# An antibody Fv against methylated-DNA–protein-cysteine methyltransferase

The binder covers a charged helix near the C-terminus, and the loops around it, on a methylated-DNA–protein-cysteine methyltransferase from Pseudomonadota. Every structure here is computed, and every statement about binding rests on a predicted interface rather than a measurement.

Target: MPLTPDPSAADELTRDAIGRLVRETPRHPKGRAVLKAGWIETPIGGMLAVADEARLHLLEFFGRKVLPAELARLRQTMDSSIDFGEAPPIAMAATELDAYFAGRSAAFETPLATPGSGFTEAVWAELRRIPPGETRTYGALARGMGRPQAVRAVGRANGANPIAIVIPCHRLVGADGALTGYGGGLWRKEWLLRHERSSHFIPVPQPITAT

Starting design: VH: QVQLQQSDAELVKPGASVKISCKASGYSFIYEHIHWVKQKPEQGLEWIGYIIPYSGTKKYNEKFKGKATLTADKSSSTAYMQLNSLTSEDSAVYFCKMFILDYWGQGTTLTVSS VL: DIVMTQSQKFMSTSLGNRVSVTCKASQNKRIWVAWFQQKPGQSPKTLIYSTSSRFSGVPDRFTGSGSGTDFTLTINNVQSEDLAEYFCQQENVQPLTFGGGTKLEIK

In silico complex, binder last:
């Protein structure tokens, strides 16, 4: 493996630091408290999940440097504080992630709230069509969308993914197969791809060759 | 440094059972897929199955169902393979292997002899 | 089951040469292929995983390639330490299966 997992050596925020970020209150009072936050433990590190009663809005590893900005954006766009608590989409995502890491399933049906531009939403939809264990280049995905000159914009949309693993941005790679642009660290990207390439994730069938 | 250390060679009689251990160090193996492989000099390499210690999820090559039982002890970072109802056909070198990190154990030679 | 066939059981070469070890799958099932090196009395060592990804610490003179049913391990600039047996394995269609091996001799 090019990168070895080392959760103790990463430049990661502690649970206390993330807890403070979640409980951060703006100077002025804000509206409702419709967003709930929860922790999801995974083999490759802890994740913060944020959801309303209907949809998952965020699922990020501790090491994501964009996490403070994502939380601030959610508070603003939802006109809501974020409070630790239960929400059905968090429980559903936790169940599906457990099945994923256990090698039982790569299916995710947790409802998502991904309010991006039409182009960004299209990129994320295409990512979800990439089967586990398979990859696409940024260029190939742009061409498949009918936007062959939009390679950099595809890369930005991929990096803006707020819901790691469920939207499989780890399945998008550079033209030479390089593992680039993963905010959770390249070792997590490699880990996820290697995990998905084992025999418990059955590849898409192809016609049997008569040779 | 990542290492898989297997238990010592075994000499056993037909009909017996044996339990081969595979201890990981330098990396927490509970997140791995621990595979087991049989090697006979003239018959090459055969995949026995795997276990994911984190969840206890396991899969077996159908050829080895009933012959092999895979278990893991998360607290000791040790995977085990038990082989039952041994015959001379079970004489081989047995390897454990990490699938994600791709490190191999050193092998455990099993000799089944009357 | 997918049978992995290494048609050449023995290959002989000289230092500095380029050799190609081939592996053919009996079915086109979108498999991933690994390559292992094994020296007498030792465990296998991983060279290539996921068809073309080089394992950490493996010299760049080892490359993996292929798709469909045809897969190749290429060794450029063969060195004396490359004297070994080489095995392919398909890694994702149960039961996982290995090729029969190719022994490389260096003159």
């Amino acid at each position: 493996m090019p990168l070895t997992p080392d959760p103790s050596a990463a430049d990661e925020l502690t649970r206390d630091a993330i807890g403070r970020l979640v409980r951060e209150t703006p100077r002025h009072p804000k509206g409702r408290a419709v967003l709930k936050a929860g922790w999801i433990e995974t083999p490759i590190g802890g994740m913060l999940a944020v959801a309303d009663e209907a949809r998952l809005h965020l699922l990020e590893f501790f090491g994501r440097k964009v996490l403070p900005a994502e939380l601030a954006r959610l508070r603003q766009t939802m006109d809501s504080s974020i409070d630790f608590g239960e929400a059905p989409p968090i429980a559903m995502a936790a169940t599906e992630l457990d099945a994923y890491f256990a090698g039982r399933s790569a299916a995710f049906e947790t409802p998502l709230a991904t309010p991006g531009s039409g182009f960004t939403e299209a990129v994320w939809a295409e990512l979800r069509r990439i089967p586990p264990g398979e990859t696409r280049t940024y260029g190939a995905l742009a061409r498949g969308m009918g936007r062959p000159q939009a390679v950099r914009a595809v890369g930005r949309a991929n990096g803006a993914n707020p819901i790691a693993i469920v939207i499989p941005c780890h399945r998008l790679v550079g033209a030479d197969g390089a593992l680039t642009g993963y905010g959770g660290g390249l070792w997590r990207k490699e880990w996820l791809l290697r995990h998905e390439r084992s025999s418990h994730f059955i590849p898409v069938p192809q016609p049997i060759t008569a040779t | 440094q990542v290492q898989l250390q297997q238990s010592d060679a075994e000499l056993v009689k037909p009909g017996a059972s044996v339990k081969i251990s595979c201890k990981a160090s330098g990396y927490s193996f509970i997140y791995e897929h621990i595979h087991w492989v049989k090697q006979k000099p003239e018959q090459g390499l055969e995949w026995i199955g795997y276990i994911i210690p984190y969840s206890g999820t396991k899969k077996y090559n159908e050829k080895f169902k009933g012959k092999a039982t895979l278990t893991a002890d998360k607290s000791s970072s040790t995977a085990y393979m038990q082989l039952n109802s041994l015959t001379s056909e079970d004489s081989a070198v047995y390897f454990c292997k990490m699938f994600i990190l791709d490190y191999w154990g050193q092998g455990t030679t099993l000799t089944v002899s009357s | 089951d997918i049978v992995m066939t290494q048609s050449q059981k023995f290959m002989s070469t000289s230092l500095g040469n380029r050799v190609s070890v081939t592996c053919k799958a009996s079915q086109n099932k979108r498999i991933w292929v690994a390559w292992f090196q094994q020296k007498p009395g030792q465990s296998p060592k991983t060279l290539i995983y996921s068809t073309s990804s080089r394992f950490s610490g493996v010299p760049d003179r080892f490359t993996g390639s292929g798709s469909g049913t045809d897969f190749t391990l290429t060794i450029n600039n063969v060195q004396s330490e490359d004297l070994a047996e080489y095995f392919c394995q398909q890694e994702n269609v149960q039961p996982l299966t290995f090729g029969g091996g190719t022994k490389l001799e260096i003159k």

Numbering runs sequentially along each chain, not by an antibody scheme. Binder residues are labelled heavy-chain or light-chain, and all others belong to the target. The baseline is the best design so far, initially the starting one.

## 1. Heavy-chain 31 and 100

The mutations are Y to G at position 31, which packs on P43, and I to R at position 100, which lies against M1, W191 and R194. The mutant is predicted to engage the target far less strongly than the baseline. No reliable pose emerges. Glycine removes a packing ring and arginine brings positive charge toward R194, so either could be responsible.

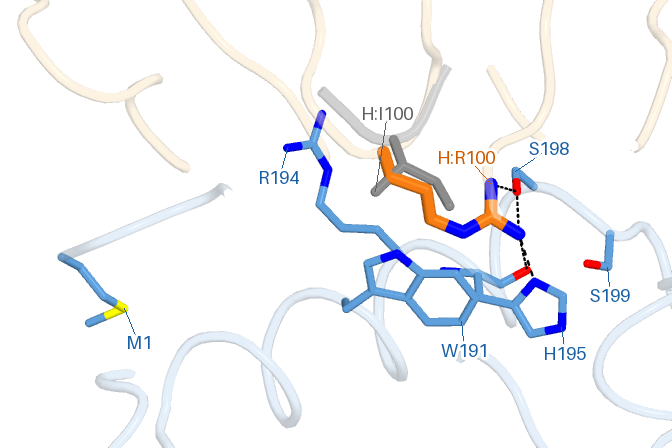
Heavy-chain I to R at position 100 near M1, W191 and R194, with the old side chain gray, the new one orange and target residues blue. The close-ups each come from a single predicted structure, whose polar contacts are dashed; the description keeps to bonds found in a majority of the models.

## 2. Heavy-chain 52 and 99

I to K at position 52 replaces a residue that grazes F101, A102, G103 and H200. F to Y at position 99 alters a ring resting on R194, R197 and S198. Predicted affinity stands far below the baseline's. The placement is uncertain, but both mutations add polarity where nonpolar side chains may fit better.

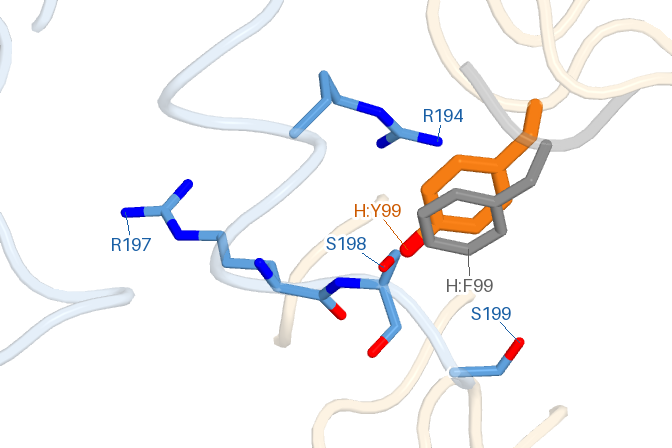
Heavy-chain F to Y at position 99, beside R194, R197 and S198.

## 3. Heavy-chain 27 and 57

This mutant combines Y to H at position 27, in light contact with P5 and W191, and T to R at position 57, which hydrogen-bonds to the A102 backbone. The swaps are expected to leave a much weaker binder. Its contacts cannot be read with confidence, though repulsion between the new arginine and R104 is plausible.

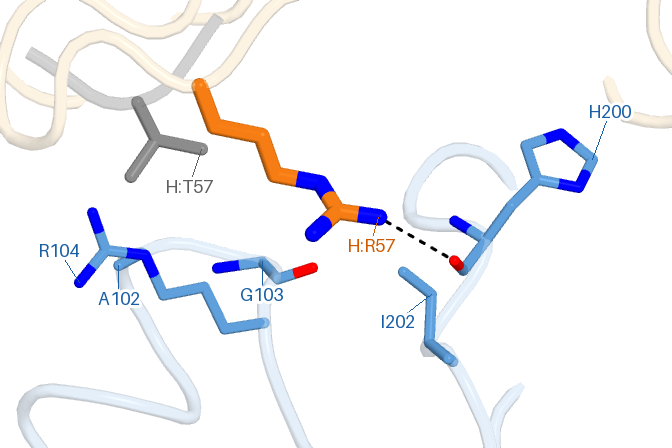
Heavy-chain T to R at position 57, with A102, G103 and R104.

## 4. Heavy-chain 54 and 100

Y to R at position 54 removes a ring from P43, while I to L at position 100 reshapes the side chain touching M1, W191 and R194. The modelled consequence is greatly weakened binding, with no settled pose. Leucine is the milder substitution, but this pairing cannot show that it is harmless.

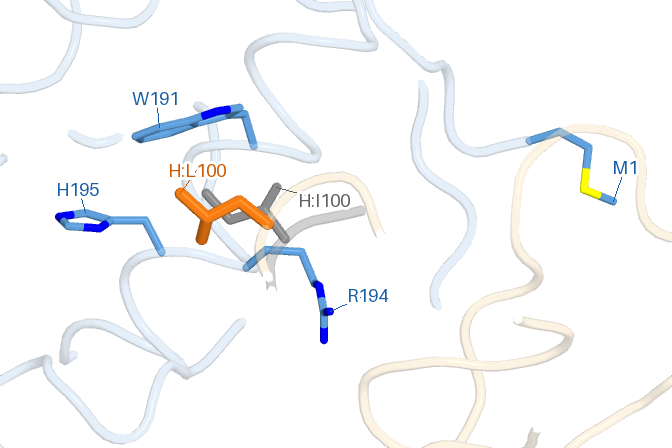
Heavy-chain I to L at position 100, near W191, R194 and H195.

## 5. Heavy-chain 57 and light-chain 30

Heavy-chain T to Y at position 57 replaces the hydrogen-bond partner of A102. Light-chain R to M at position 30 replaces a residue that touches Q206 and forms a salt bridge with E134. Modelling suggests that the pair severely hinders recognition, and the docking is unresolved. Methionine cannot keep the salt bridge, and tyrosine may be too bulky.

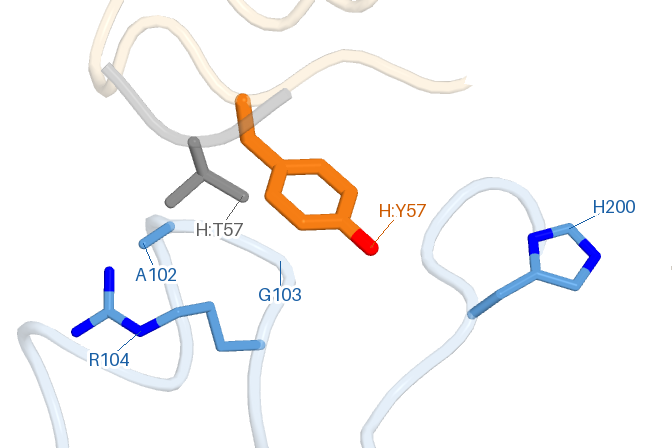
Heavy-chain T to Y at position 57, alongside A102, G103 and R104.

## 6. Heavy-chain 31 and 54

Y to V at position 31 and Y to K at position 54 change both rings that pack on P43. Predicted engagement is far weaker than the baseline's. There is no dependable structure, but losing aromatic surface against the proline is a likely cost.

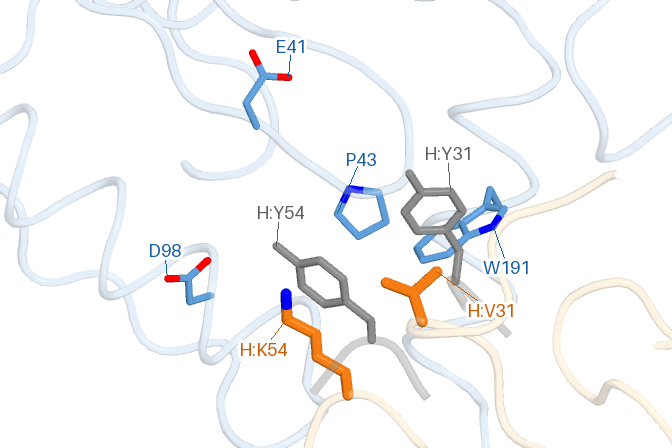
Heavy-chain Y to V at position 31 and Y to K at position 54, with P43, D98 and W191.

## 7. Heavy-chain 33 and light-chain 29

Heavy-chain H to F at position 33 changes a residue that packs on and hydrogen-bonds to H195. Light-chain K to R at position 29 changes one with no steady contact. Computed affinity falls below the baseline's, and the binding mode is unclear. Phenylalanine keeps a ring but cannot make that hydrogen bond, which may explain the loss.

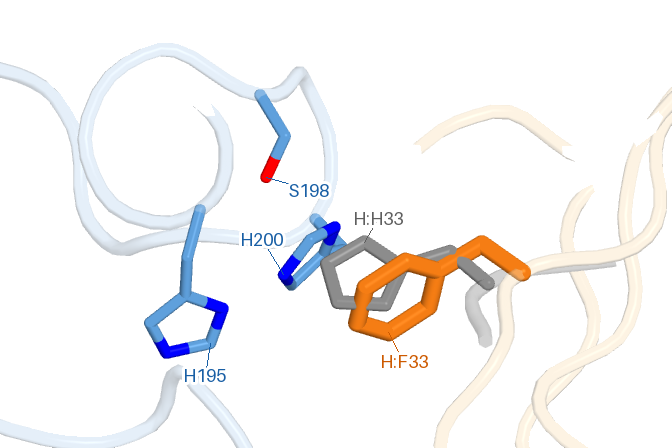
Heavy-chain H to F at position 33, near H195, S198 and H200.

## 8. Heavy-chain 33 and light-chain 96

Heavy-chain H to S at position 33 again changes the partner of H195, now with light-chain L to Q at position 96, which brushes S199. The result is predicted to be a much weaker binder, without a trustworthy pose. Serine is polar but short. Both replacements hint that histidine's ring and hydrogen bonding matter together, though neither is tested alone.

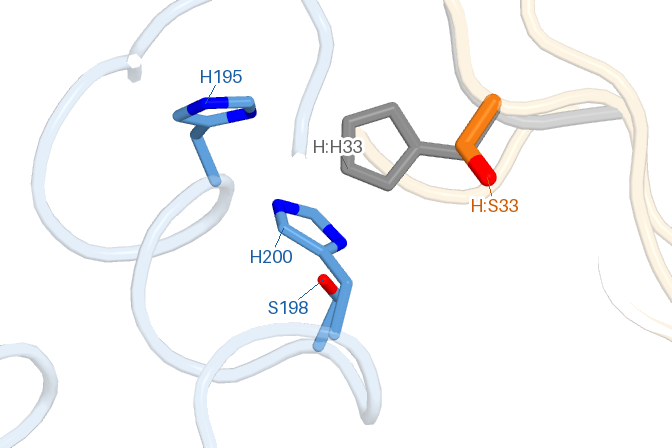
Heavy-chain H to S at position 33, laid onto the baseline's pose beside H195 and S198.

## 9. Heavy-chain 52 and 99

I to N at position 52 changes the light contact around A102. F to L at position 99 takes the ring off R194, R197 and S198. Sharply weakened binding is the computed consequence, and the complex is poorly defined. Leucine may lack the flat face that suits packing against arginine, but asparagine could contribute too.

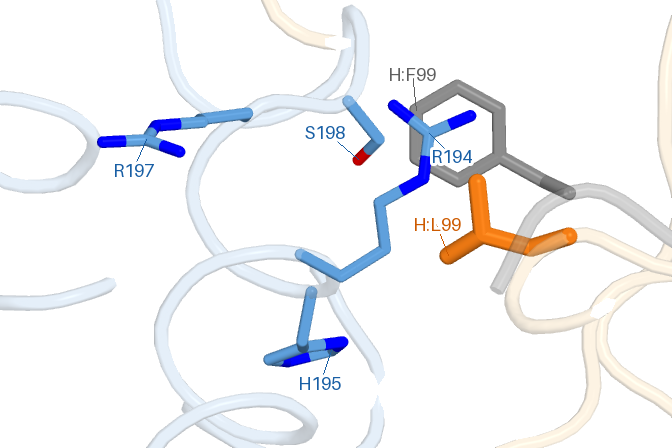
Heavy-chain F to L at position 99, laid onto the baseline's pose near R194, R197 and S198.

## 10. Heavy-chain 30 and light-chain 32

Heavy-chain I to L at position 30 changes a residue with no steady contact. Light-chain W to Y at position 32 changes the ring on R197. The model suggests that the pair enhances recognition, and it becomes the baseline.

Light-chain Y32 still packs on R197 and adds a hydrogen bond to T135. Heavy-chain Y31 gains F101, heavy-chain H33 gains S199 and heavy-chain H35 hydrogen-bonds to S198, while heavy-chain F99 leaves R197. Heavy-chain L30 remains without a steady contact, so the smaller, hydroxyl-bearing ring is the likelier cause, although it is not isolated.

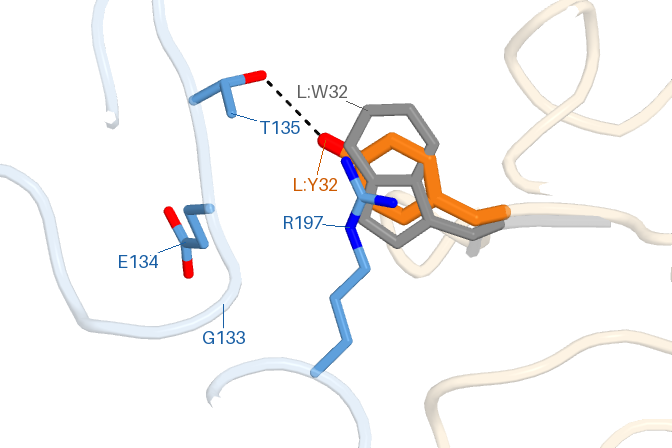
Light-chain W to Y at position 32 near T135 and R197, with the parent laid onto the mutant's pose.

## 11. Heavy-chain 52 and 57

I to F at position 52 enlarges a residue now packed on A102, and T to I at position 57 removes a hydroxyl bonded to the A102 backbone. The mutant is expected to engage far less strongly than the baseline. No convincing pose is found. Added bulk may crowd this loop.

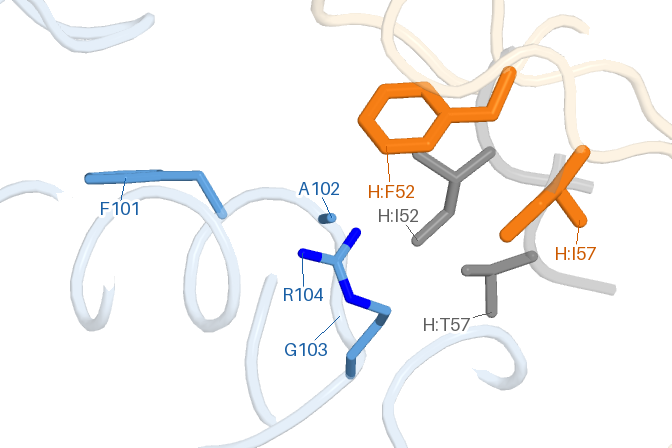
Heavy-chain I to F at position 52 and T to I at position 57, around A102, G103 and R104.

## 12. Heavy-chain 54 and 55

Y to D at position 54 replaces a ring that now packs on D98 and A102 and hydrogen-bonds to D98. S to A at position 55 removes a hydroxyl bonded to the A102 backbone. Modelled affinity lies far below the baseline's. Heavy-chain D54 holds no steady contact, and heavy-chain A55 only skims A102 and R104. Both hydrogen bonds disappear, and D98 probably repels the aspartate.

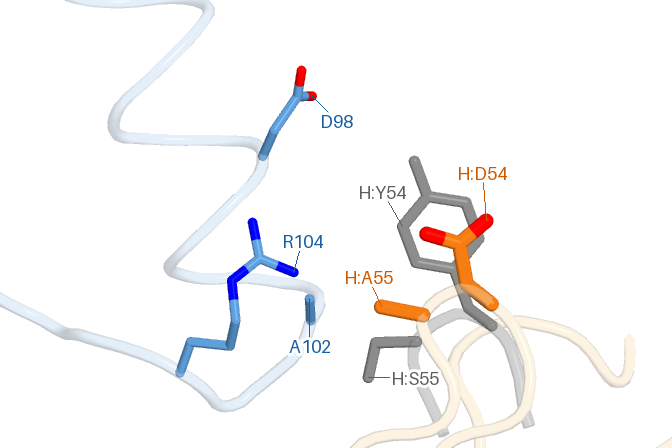
Heavy-chain Y to D at position 54 and S to A at position 55, with D98, A102 and R104.

## 13. Heavy-chain 27 and light-chain 56

Heavy-chain Y to K at position 27 replaces a residue grazing W191, and light-chain S to T at position 56 replaces one packed on P2. These swaps are predicted to leave a weaker binder. The lysine only brushes D6 and S8, and the threonine T4. Heavy-chain Y54 gains P43, but heavy-chain Y31 loses F101, and heavy-chain H35 and Y50 lose contacts with S198. Small peripheral changes may thus loosen the centre.

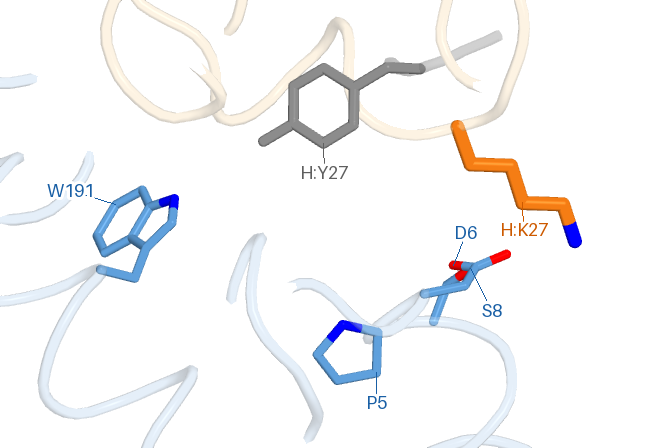
Heavy-chain Y to K at position 27, near D6, S8 and W191.

## 14. Heavy-chain 57 and light-chain 29

Heavy-chain T to I at position 57 changes the residue hydrogen-bonded to A102, this time with light-chain K to I at position 29, which has no steady contact. The predicted consequence is strengthened binding, and both mutations carry forward.

Heavy-chain I57 packs on G103 and R104, while light-chain I29 still lacks a steady contact. Light-chain S52 and S53 gain hydrogen bonds to the D176 and G177 backbones. Heavy-chain Y50 trades a backbone hydrogen bond at S199 for one at H200, and heavy-chain D102 loses its salt bridge with R194. Nonpolar packing seems able to replace the threonine's bond, which makes phenylalanine the likelier problem in mutant 11, though the light-chain mutation may also help here.

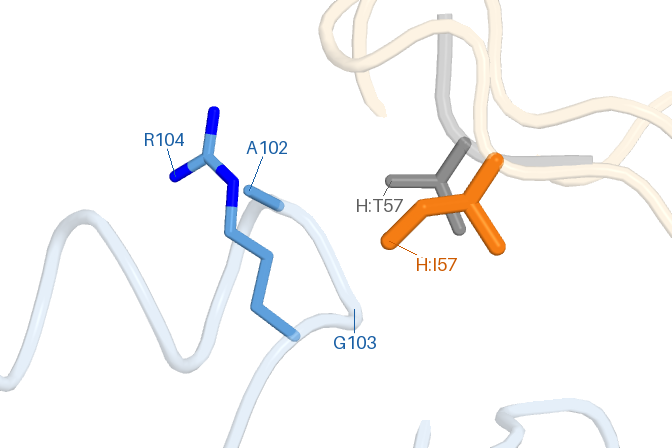
Heavy-chain T to I at position 57, beside A102, G103 and R104.

## What the predictions favor

The best design is mutant 14, carrying heavy-chain L30 and I57 with light-chain I29 and Y32. Its interface is confidently modelled, and its predicted binding is far better than the starting design's.

Final design: VH: QVQLQQSDAELVKPGASVKISCKASGYSFLYEHIHWVKQKPEQGLEWIGYIIPYSGIKKYNEKFKGKATLTADKSSSTAYMQLNSLTSEDSAVYFCKMFILDYWGQGTTLTVSS VL: DIVMTQSQKFMSTSLGNRVSVTCKASQNIRIYVAWFQQKPGQSPKTLIYSTSSRFSGVPDRFTGSGSGTDFTLTINNVQSEDLAEYFCQQENVQPLTFGGGTKLEIK

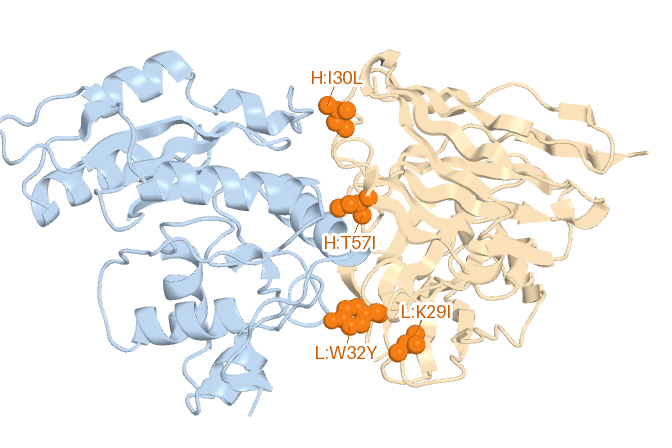
The final complex, with the target pale blue, the binder pale orange and side chains that differ from the start as orange spheres.

Every mutant pairs two mutations, so individual preferences are inferences. Along the helix from W191 to S198, the predictions favor hydrophobic heavy-chain F99 and I100 against R194, with histidine at heavy-chain 33 bonding to H195 and S198. Tyrosines at heavy-chain 27 and 31 meet W191, and the latter also covers P43 and F101. Light-chain 32 suits a tyrosine on R197, although its T135 bond is absent from the final model, and light-chain R30 complements E134.

From D98 to R104, they favor hydroxyl donors at heavy-chain 54 and 55 and compact, branched hydrophobes at heavy-chain 52 and 57. They argue against stripping the interface of rings, adding bulk beside A102, or placing like charges near D98, R104 or R194.